# Reshaping a minibinder against the response receiver CheY

The surface this binder covers is formed by two helices and their neighbouring loops, where methionines, valines, alanines and prolines lie among charged side chains. It belongs to a bacterial response receiver, the CheY associated with methyl-accepting chemotaxis proteins of classes 40H and 40+24H. All structures and binding effects described here were predicted by computer, not measured in a laboratory.

Target sequence: MDVRVMLVDDEAMVRAAVEDMFRVKGGAITTAAGGEDCLAQLEAGFRGVILMDVMMPRMNGWATIREIVRRGLYEGNIIIMLTGIGEPDSQMEGLQEYVSDFLAKPIDPRQLYEAVQHYRLLLAEEAAPHV

Starting binder sequence: QEKKKKKRREKRRAIRRLISFLALLLKLRQRAKESDDDGDTEDPEDSLEQFILIVEFVLSDDDDDEEEDEEDEEELAEYKARLRAYKRLVRQ

Here is the predicted structure of the unmutated complex.
Amino acid sequence: MDVRVMLVDDEAMVRAAVEDMFRVKGGAITTAAGGEDCLAQLEAGFRGVILMDVMMPRMNGWATIREIVRRGLYEGNIIIMLTGIGEPDSQMEGLQEYVSDFLAKPIDPRQLYEAVQHYRLLLAEEAAPHV
Amino acid sequence: QEKKKKKRREKRRAIRRLISFLALLLKLRQRAKESDDDGDTEDPEDSLEQFILIVEFVLSDDDDDEEEDEEDEEELAEYKARLRAYKRLVRQ
């Protein structure tokens, strides 16, 4: 199944580490360096599981989700938020219905991998052709 | 068999990159601690902790690799030993 995964995170080292994790464990992913990059990839046709970091400069994760919805880019995606301790959640008002899961930092990599694979299967089953 | 060899090669390359990054992060952390100009309130420990957790997961033996040769096992053991040493260093 070719359900794609995108990690949206402004820290290059985090992107590289998670990318390598999935190369080793299976199910290679792509990355976006921030909200603008994420939106550009969605405009270019990306649909799949999106791991969305909250704290990013200029356009944080909640602002990015708001733009995804405003531009009509939400359909076909599953969004998992990556939240840090003490990060404000007031910006998620009205956006919670677009987020399928929350993972607290520091993220347990096994938990992350298993969540991603679970949601890949859910998306794959929604897209499966009828027999 | 070709597919398994390629996966093994990709795994080794990914592990080497991760270990190299960890070594770099530790050098940068050590230099910051030795600075006389007292680094202000910077919290690199959260990023380092996240990175160590990822490396630990990547090095775990729960992969479904059945065709590891003796050279691969030795290299993996070396990286696990390095990780343990790095974790001790971080705890200082």
């Amino acid at each position: 199944m070719d359900v794609r995964v995108m990690l949206v995170d402004d820290e290059a080292m985090v992107r590289a580490a998670v990318e390598d994790m999935f190369r080793v464990k299976g199910g290679a992913i792509t990355t976006a360096a921030g909200g603008e990059d994420c939106l550009a990839q969605l405009e270019a046709g990306f649909r799949g599981v999106i791991l969305m970091d909250v704290m990013m400069p200029r356009m944080n994760g909640w602002a990015t989700i708001r733009e995804i919805v405003r531009r009509g880019l939400y359909e076909g995606n599953i969004i998992i938020m990556l939240t840090g301790i003490g990060e404000p959640d007031s910006q998620m008002e009205g956006l919670q219905e677009y987020v399928s899961d929350f993972l607290a930092k520091p993220i347990d990599p096994r938990q992350l991998y298993e969540a991603v694979q679970h949601y890949r299967l859910l998306l794959a089953e929604e897209a499966a052709p009828h027999v | 068999q070709e597919k398994k060899k390629k996966k093994r090669r990709e795994k080794r390359r990914a592990i080497r990159r991760l270990i190299s990054f960890l070594a770099l992060l530790l050098k940068l952390r050590q230099r910051a601690k030795e600075s006389d100009d007292d680094g202000d309130t910077e919290d690199p420990e959260d990023s380092l902790e996240q990175f160590i957790l990822i490396v630990e997961f990547v090095l775990s033996d729960d992969d479904d690799d059945e065709e590891e040769d003796e050279e691969d096992e030795e290299e993996l053991a070396e990286y696990k030993a390095r990780l343990r040493a790095y974790k001790r260093l971080v705890r200082q």

The 92-residue minibinder met the target mainly through its first two helices. Each trial made one or two replacements in the parent, meaning the best design up to that point, and was compared with it.

## Trial 1: K11Y

Lys11, in the binder's first helix, rested against target Val24 and was replaced with tyrosine. The variant underperformed in silico and was dropped. Tyr11 touched the same valine, while a salt bridge between binder Asp62 and target Arg110 disappeared. The ring apparently added bulk without finding a new partner.

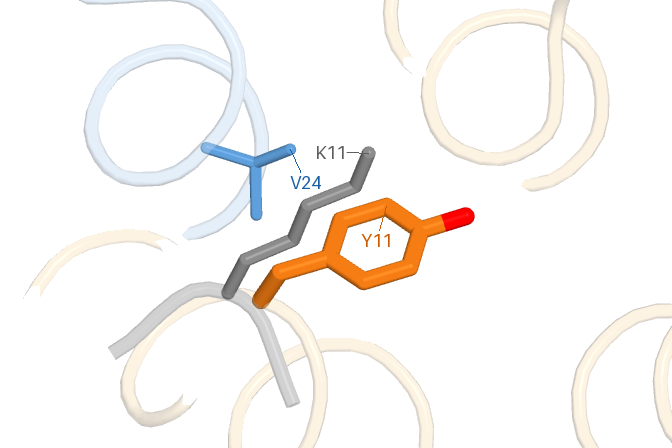
K11Y beside target Val24, with the old side chain in gray, the new one in orange and the target in blue. These views use one predicted model apiece and draw its polar contacts as dashes; the text follows the consensus of the predictions, so the two can differ.

## Trial 2: L25F

Further along that helix, Leu25 touched target Met13. Changing it to phenylalanine was predicted to be harmful, so leucine stayed. Phe25 still reached only Met13, and binder Asp62 again lost its bridge to target Arg110. The local contacts do not explain the setback.

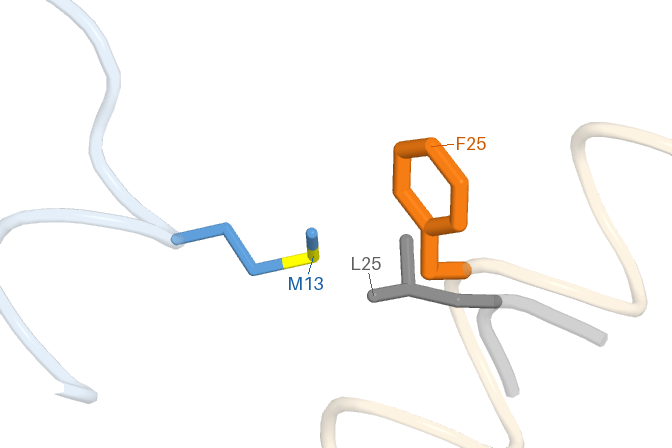
L25F next to target Met13.

## Trial 3: S47I

Ser47, in the binder's second helix, only grazed target Glu11 before it was exchanged for isoleucine. This design came out ahead in the prediction and became the parent. Ile47 lay against target Glu11 and Val14, and binder Phe21 gained contact with target Met13. A small polar side chain had given way to a larger hydrophobic one, which probably helped by shielding the valine from water.

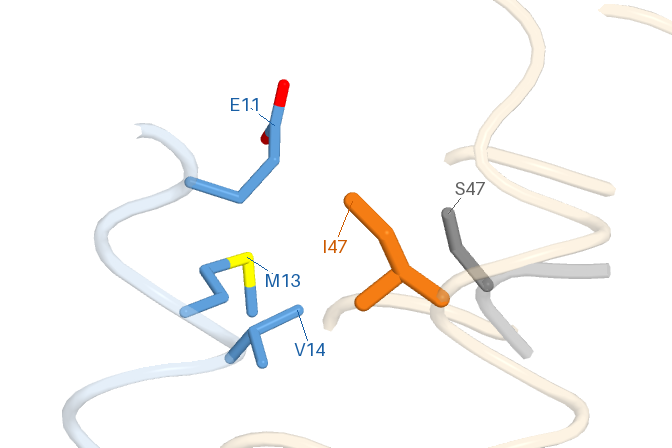
S47I with target Glu11, Met13 and Val14.

## Trial 4: Q50L

One turn away, binder Gln50 leaned on target Ile107 and hydrogen-bonded to its backbone. Leucine in its place was predicted to boost binding and was carried forward.

Leu50 gave up the hydrogen bond and met target Val14. Binder Ile54 also reached target Val18, although binder Leu53 left target Pro106. An interface hydrogen bond must repay the cost of stripping water from its partners, so a nonpolar side chain may simply have been the better bargain in these oily surroundings.

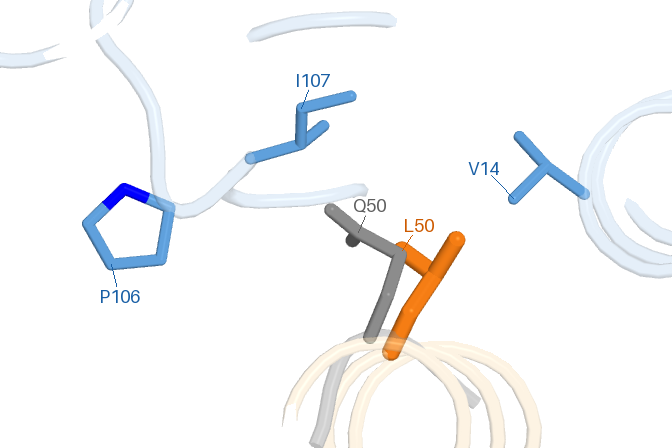
Q50L among target Val14, Pro106 and Ile107.

## Trial 5: L18V and F57W

Leu18, on the binder's first helix, touched target Ala17 and Asp20 and was shortened to valine. Phe57, on the second, sat among target Met21, Lys25, Pro109, Arg110 and Tyr113 and became tryptophan. The variant outperformed the parent in silico, and both replacements were kept.

Trp57 had the same neighbours, plus a hydrogen bond from its backbone to target Lys25 that had also been present in the starting design. Val18 retained only Ala17. Binder Phe21 picked up target Ala16 and Ala17, and binder Glu10 met target Arg23, while binder Lys11, Leu50 and Val58 parted from target Val24, Val14 and Met21, respectively. The broader ring may have filled its site better, or valine may have let the helix settle, but neither replacement was tested alone.

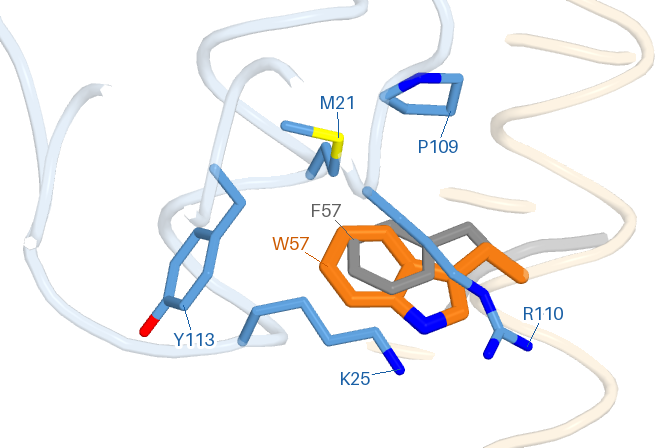
F57W surrounded by target Met21, Lys25, Pro109, Arg110 and Tyr113.

## Trial 6: D40A

Asp40, in a binder loop with no lasting hold on the target, became alanine. The prediction was essentially unchanged, and the parent stayed. Ala40 also stood clear of the target. Binder Leu24 and Leu25 slipped off target Met13 at no evident cost, hinting that those contacts were minor.

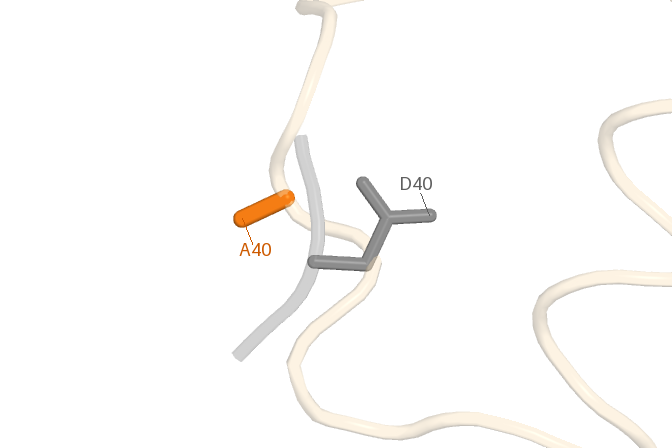
D40A, with no target residue near enough to show.

## Trial 7: D46N and L53K

In the binder's second helix, Asp46 lay against target Lys105 and Pro106, and Leu53 against target Pro109. Replacing them with asparagine and lysine was predicted to be harmless, but offered no gain and was not kept. Both new residues held the old contacts, while binder Leu24 lost target Met13. Lysine's long hydrocarbon stem can plausibly stand in for leucine, though opposing effects of the two replacements could also have cancelled.

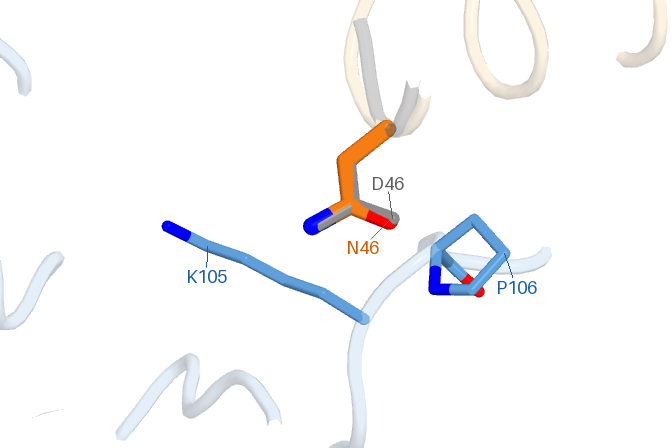
D46N beside target Lys105 and Pro106.

## Trial 8: R17K

Arg17, in the binder's first helix, formed a salt bridge with target Asp20 while sitting near the like charge of target Arg23. With lysine there, the predicted effect was negative, and arginine was retained. Lys17 still bridged to Asp20 and pressed against it, so charge alone seems insufficient. Arginine's flat guanidinium group may offer better hydrogen-bonding geometry to a carboxylate.

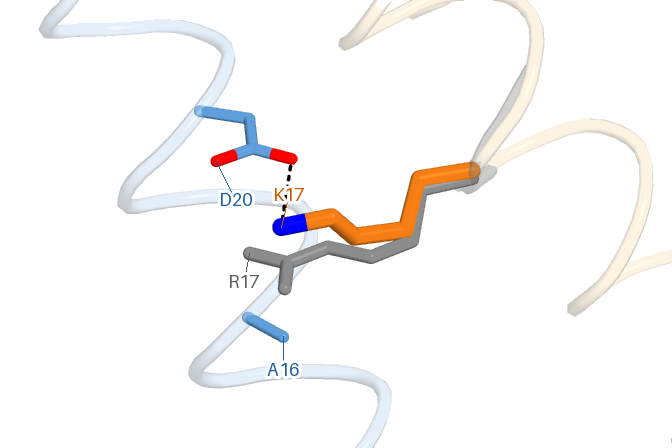
R17K with target Ala16 and Asp20.

## Trial 9: E42R and P44A

Binder loop residues Glu42 and Pro44, neither in regular contact with the target, became arginine and alanine. The variant came out level in the prediction and was set aside. Neither new residue engaged the target, and binder Leu24 lost touch with target Met13. This loop appeared to tolerate a charge reversal combined with the loss of a rigid proline.

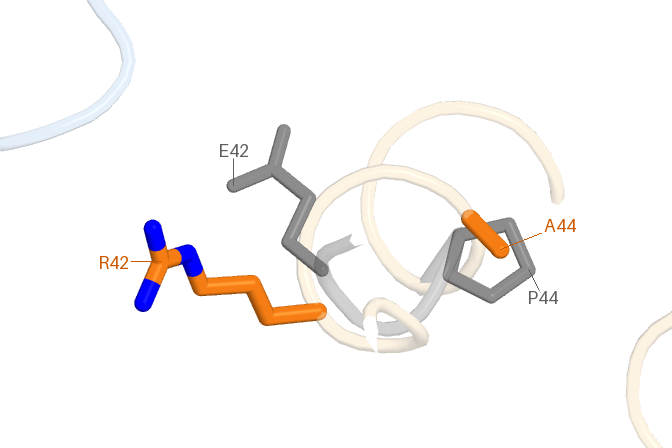
E42R and P44A, with no target residue close enough to draw.

## Trial 10: E49D and L53F

On the binder's second helix, Glu49 touched target Pro106 and Leu53 touched target Pro109. They were changed to aspartate and phenylalanine. The pair was predicted to diminish binding sharply and was rejected.

The binder could no longer be placed reliably on the target, so its new contacts are unknown. Aspartate is shorter and less favourable in helices than glutamate, and a rigid ring might crowd the proline where a flexible lysine had fitted. Either replacement, or both, could be responsible.

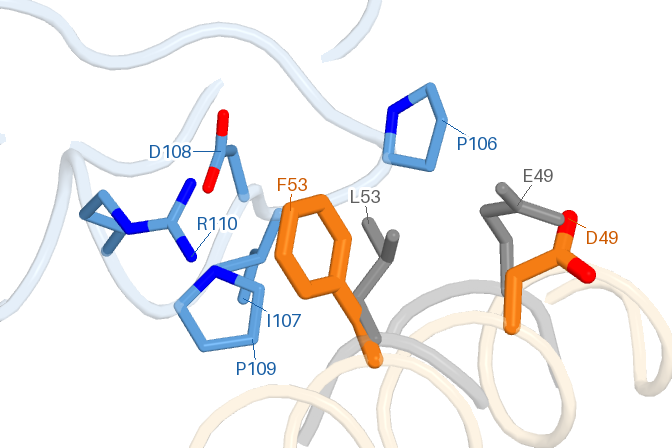
L53F and E49D with target Pro106, Ile107, Asp108, Pro109 and Arg110.

## Trial 11: V90H

Val90, in the binder's third helix, made no persistent target contact and was replaced with histidine. The design fell far behind in the prediction and was discarded. His90 did not engage the target either. Binder Ser60 lost a hydrogen bond to target Arg110, while binder Lys11 and Leu50 gained target Val24 and Pro109. These shifts hardly explain so large an effect; a disturbance of the binder's own fold is one possibility.

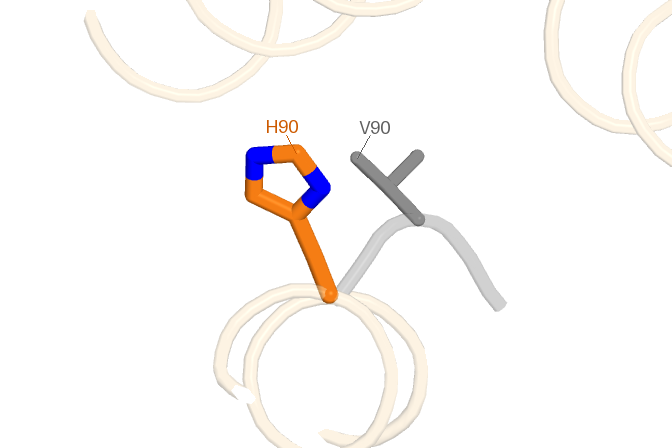
V90H, with no target residue within drawing range.

## Trial 12: A14V

Binder Ala14 faced target Asp20 from the first helix. Enlarging it to valine was predicted to be neutral, leaving the parent in place. The new side chain touched both Asp20 and target Val24, which binder Lys11 also regained. There seemed to be room for more bulk, but extra contact did not make a better design.

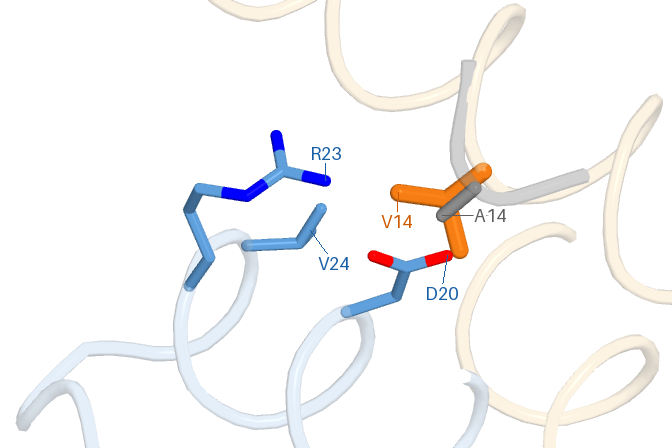
A14V near target Asp20, Arg23 and Val24.

## Trial 13: L50P

Binder Leu50, which in this parent rested on target Ile107, was changed to proline. The predicted effect was strongly negative, and leucine remained. No trustworthy arrangement of the complex emerged. Proline lacks the backbone amide hydrogen that both glutamine and leucine supply to a helix, so it probably distorted the second helix in the middle of the binding face.

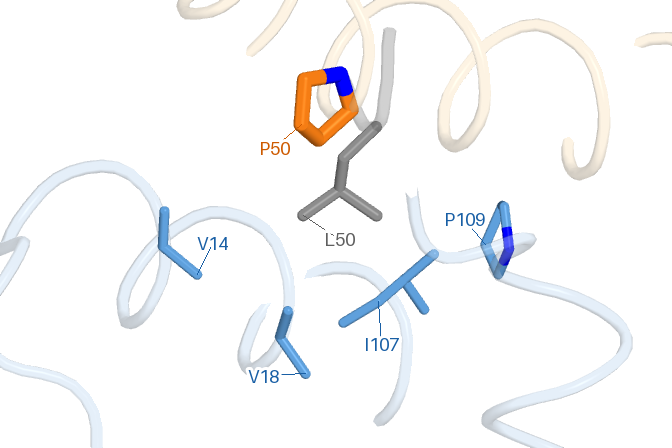
L50P with target Val14, Val18, Ile107 and Pro109.

## Trial 14: F21L

From the binder's first helix, Phe21 spread across target Met13, Ala16 and Ala17. A leucine replacement underperformed by a wide margin in silico and was not adopted.

Leu21 reached only Met13. Binder Asp46, Phe51 and Ser60 also lost their links to target Lys105, Val14 and Arg110, respectively, and gains such as a salt bridge from binder Glu42 to Lys105 did not compensate. Alanines leave a low, flat stretch on a helix, which a broad ring probably covers better than leucine can.

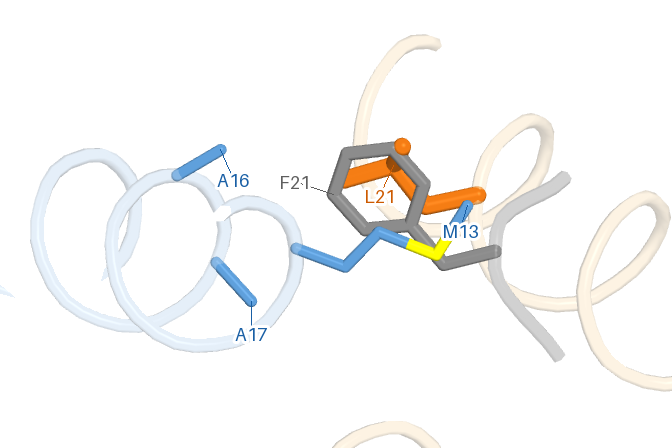
F21L opposite target Met13, Ala16 and Ala17.

## Trial 15: D43K

Asp43, a binder loop residue without a stable target partner, became lysine. Predicted binding hardly moved, so the parent was unchanged. Yet Lys43 formed salt bridges with target Asp10 and Glu11, and binder Ile47 regained contact with Glu11. The attraction may have been offset by the cost of shedding water and ordering a flexible side chain.

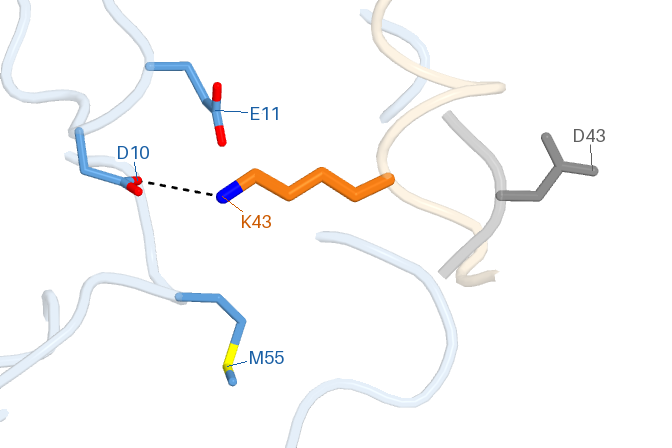
D43K with target Asp10, Glu11 and Met55, the old binder overlaid on the new pose.

## Trial 16: F51Y

Phe51, in the binder's second helix, nestled against target Met13, Val14 and Ala17. Tyrosine adds just a hydroxyl to that ring. The replacement was predicted to be very harmful and was dropped.

Tyr51 hydrogen-bonded to the backbone of target Met13 and Ala17 but lost Val14. Among other shifts, binder Val18 and Phe21 came away from Ala17. The hydroxyl likely intruded into a snug nonpolar cluster, where bonds to an already hydrogen-bonded helical backbone offered little in return.

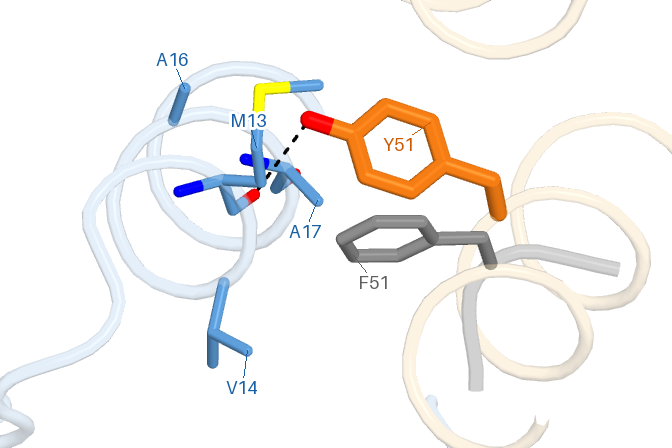
F51Y against target Met13, Val14, Ala16 and Ala17.

## Trial 17: E10L

Glu10, in the binder's first helix, lay alongside target Arg23 and was swapped for leucine. The variant roughly matched the parent in silico and was not carried forward. Leu10 touched the same arginine, suggesting that this contact did not depend on a negative charge.

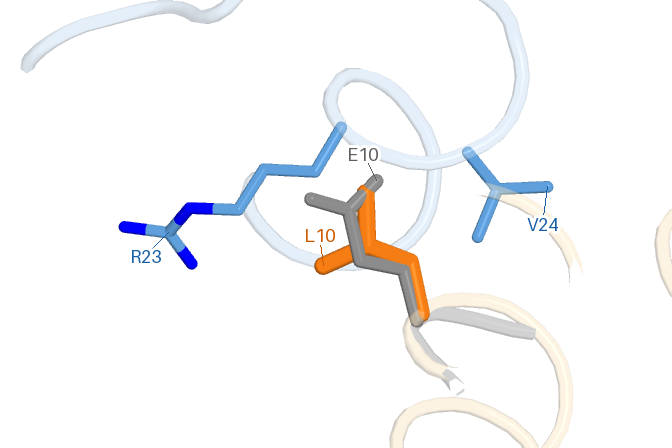
E10L beside target Arg23 and Val24.

## Trial 18: V18I

Binder Val18, which touched target Ala17 from the first helix, was lengthened to isoleucine. The predicted effect was negligible, and valine stayed. Ile18 kept that contact. Binder Val58 gained target Val24, while binder Ile54 lost target Val18 and binder Ser60 lost its bond to target Arg110. Either branched side chain seemed adequate here.

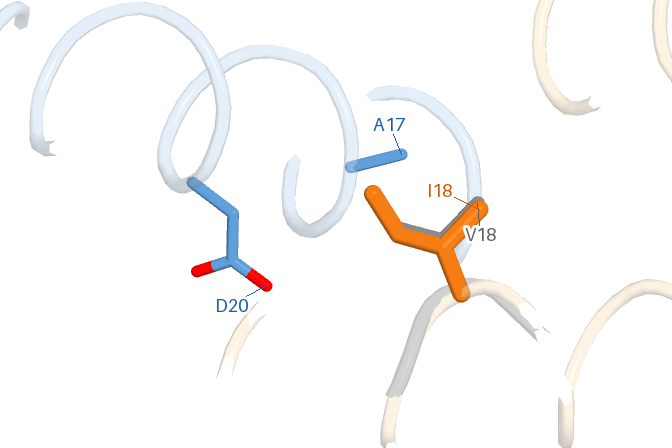
V18I with target Ala17 and Asp20.

## Trial 19: L24A

Leu24, on the binder's first helix, touched target Met13 and was trimmed to alanine. This was predicted to be neither helpful nor harmful, and the parent stood. Ala24 no longer reached the target, and binder Leu25 also let go of Met13. Both contacts were probably peripheral.

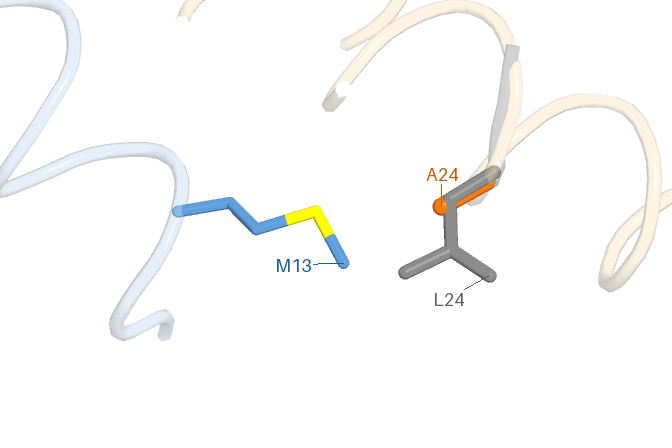
L24A near target Met13.

## The final design and what CheY asks of a binder

The best design was the one from trial 5, carrying L18V, S47I, Q50L and F57W. It came out far ahead of the start in the prediction, with a confidently modelled interface.

Final binder sequence: QEKKKKKRREKRRAIRRVISFLALLLKLRQRAKESDDDGDTEDPEDILELFILIVEWVLSDDDDDEEEDEEDEEELAEYKARLRAYKRLVRQ

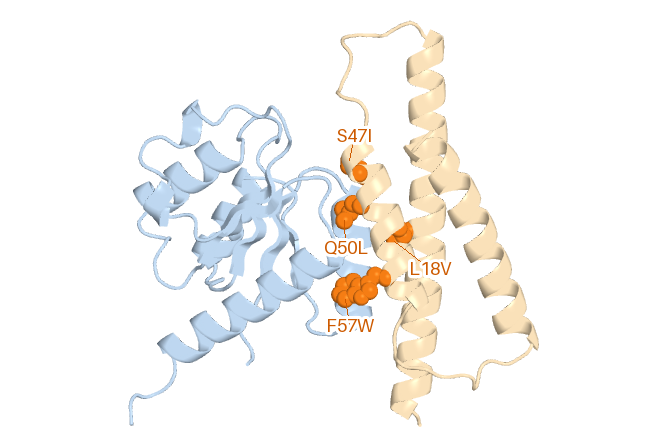
The final complex, with the target in pale blue, the binder in pale orange and side chains that differ from the start as orange spheres.

The predictions favor a close hydrophobic cover over target Met13, Val14, Ala17, Val18 and Met21, extending to Ile107 and Pro109. On the binder, that means phenylalanine at positions 21 and 51, and aliphatic side chains such as isoleucine at 47 and leucine at 50. Binder Ile54 sat centrally in this patch, though it was never varied. Tryptophan at 57, between target Met21 and Tyr113, was favored together with valine at 18, where isoleucine served about as well. At the polar edge, the predictions prefer arginine to lysine at binder position 17, opposite target Asp20.

The changes to avoid in the binder, by the same predictions, are proline at 50, a hydroxyl on the ring at 51, leucine at 21, the aromatic replacements at 11 and 25, and aspartate at 49 combined with phenylalanine at 53. Histidine at 90 was also costly, despite lying outside the interface. Loop replacements, added salt bridges and contacts at the rim made little difference to predicted binding, which appeared to depend more on how well the central nonpolar side chains fitted.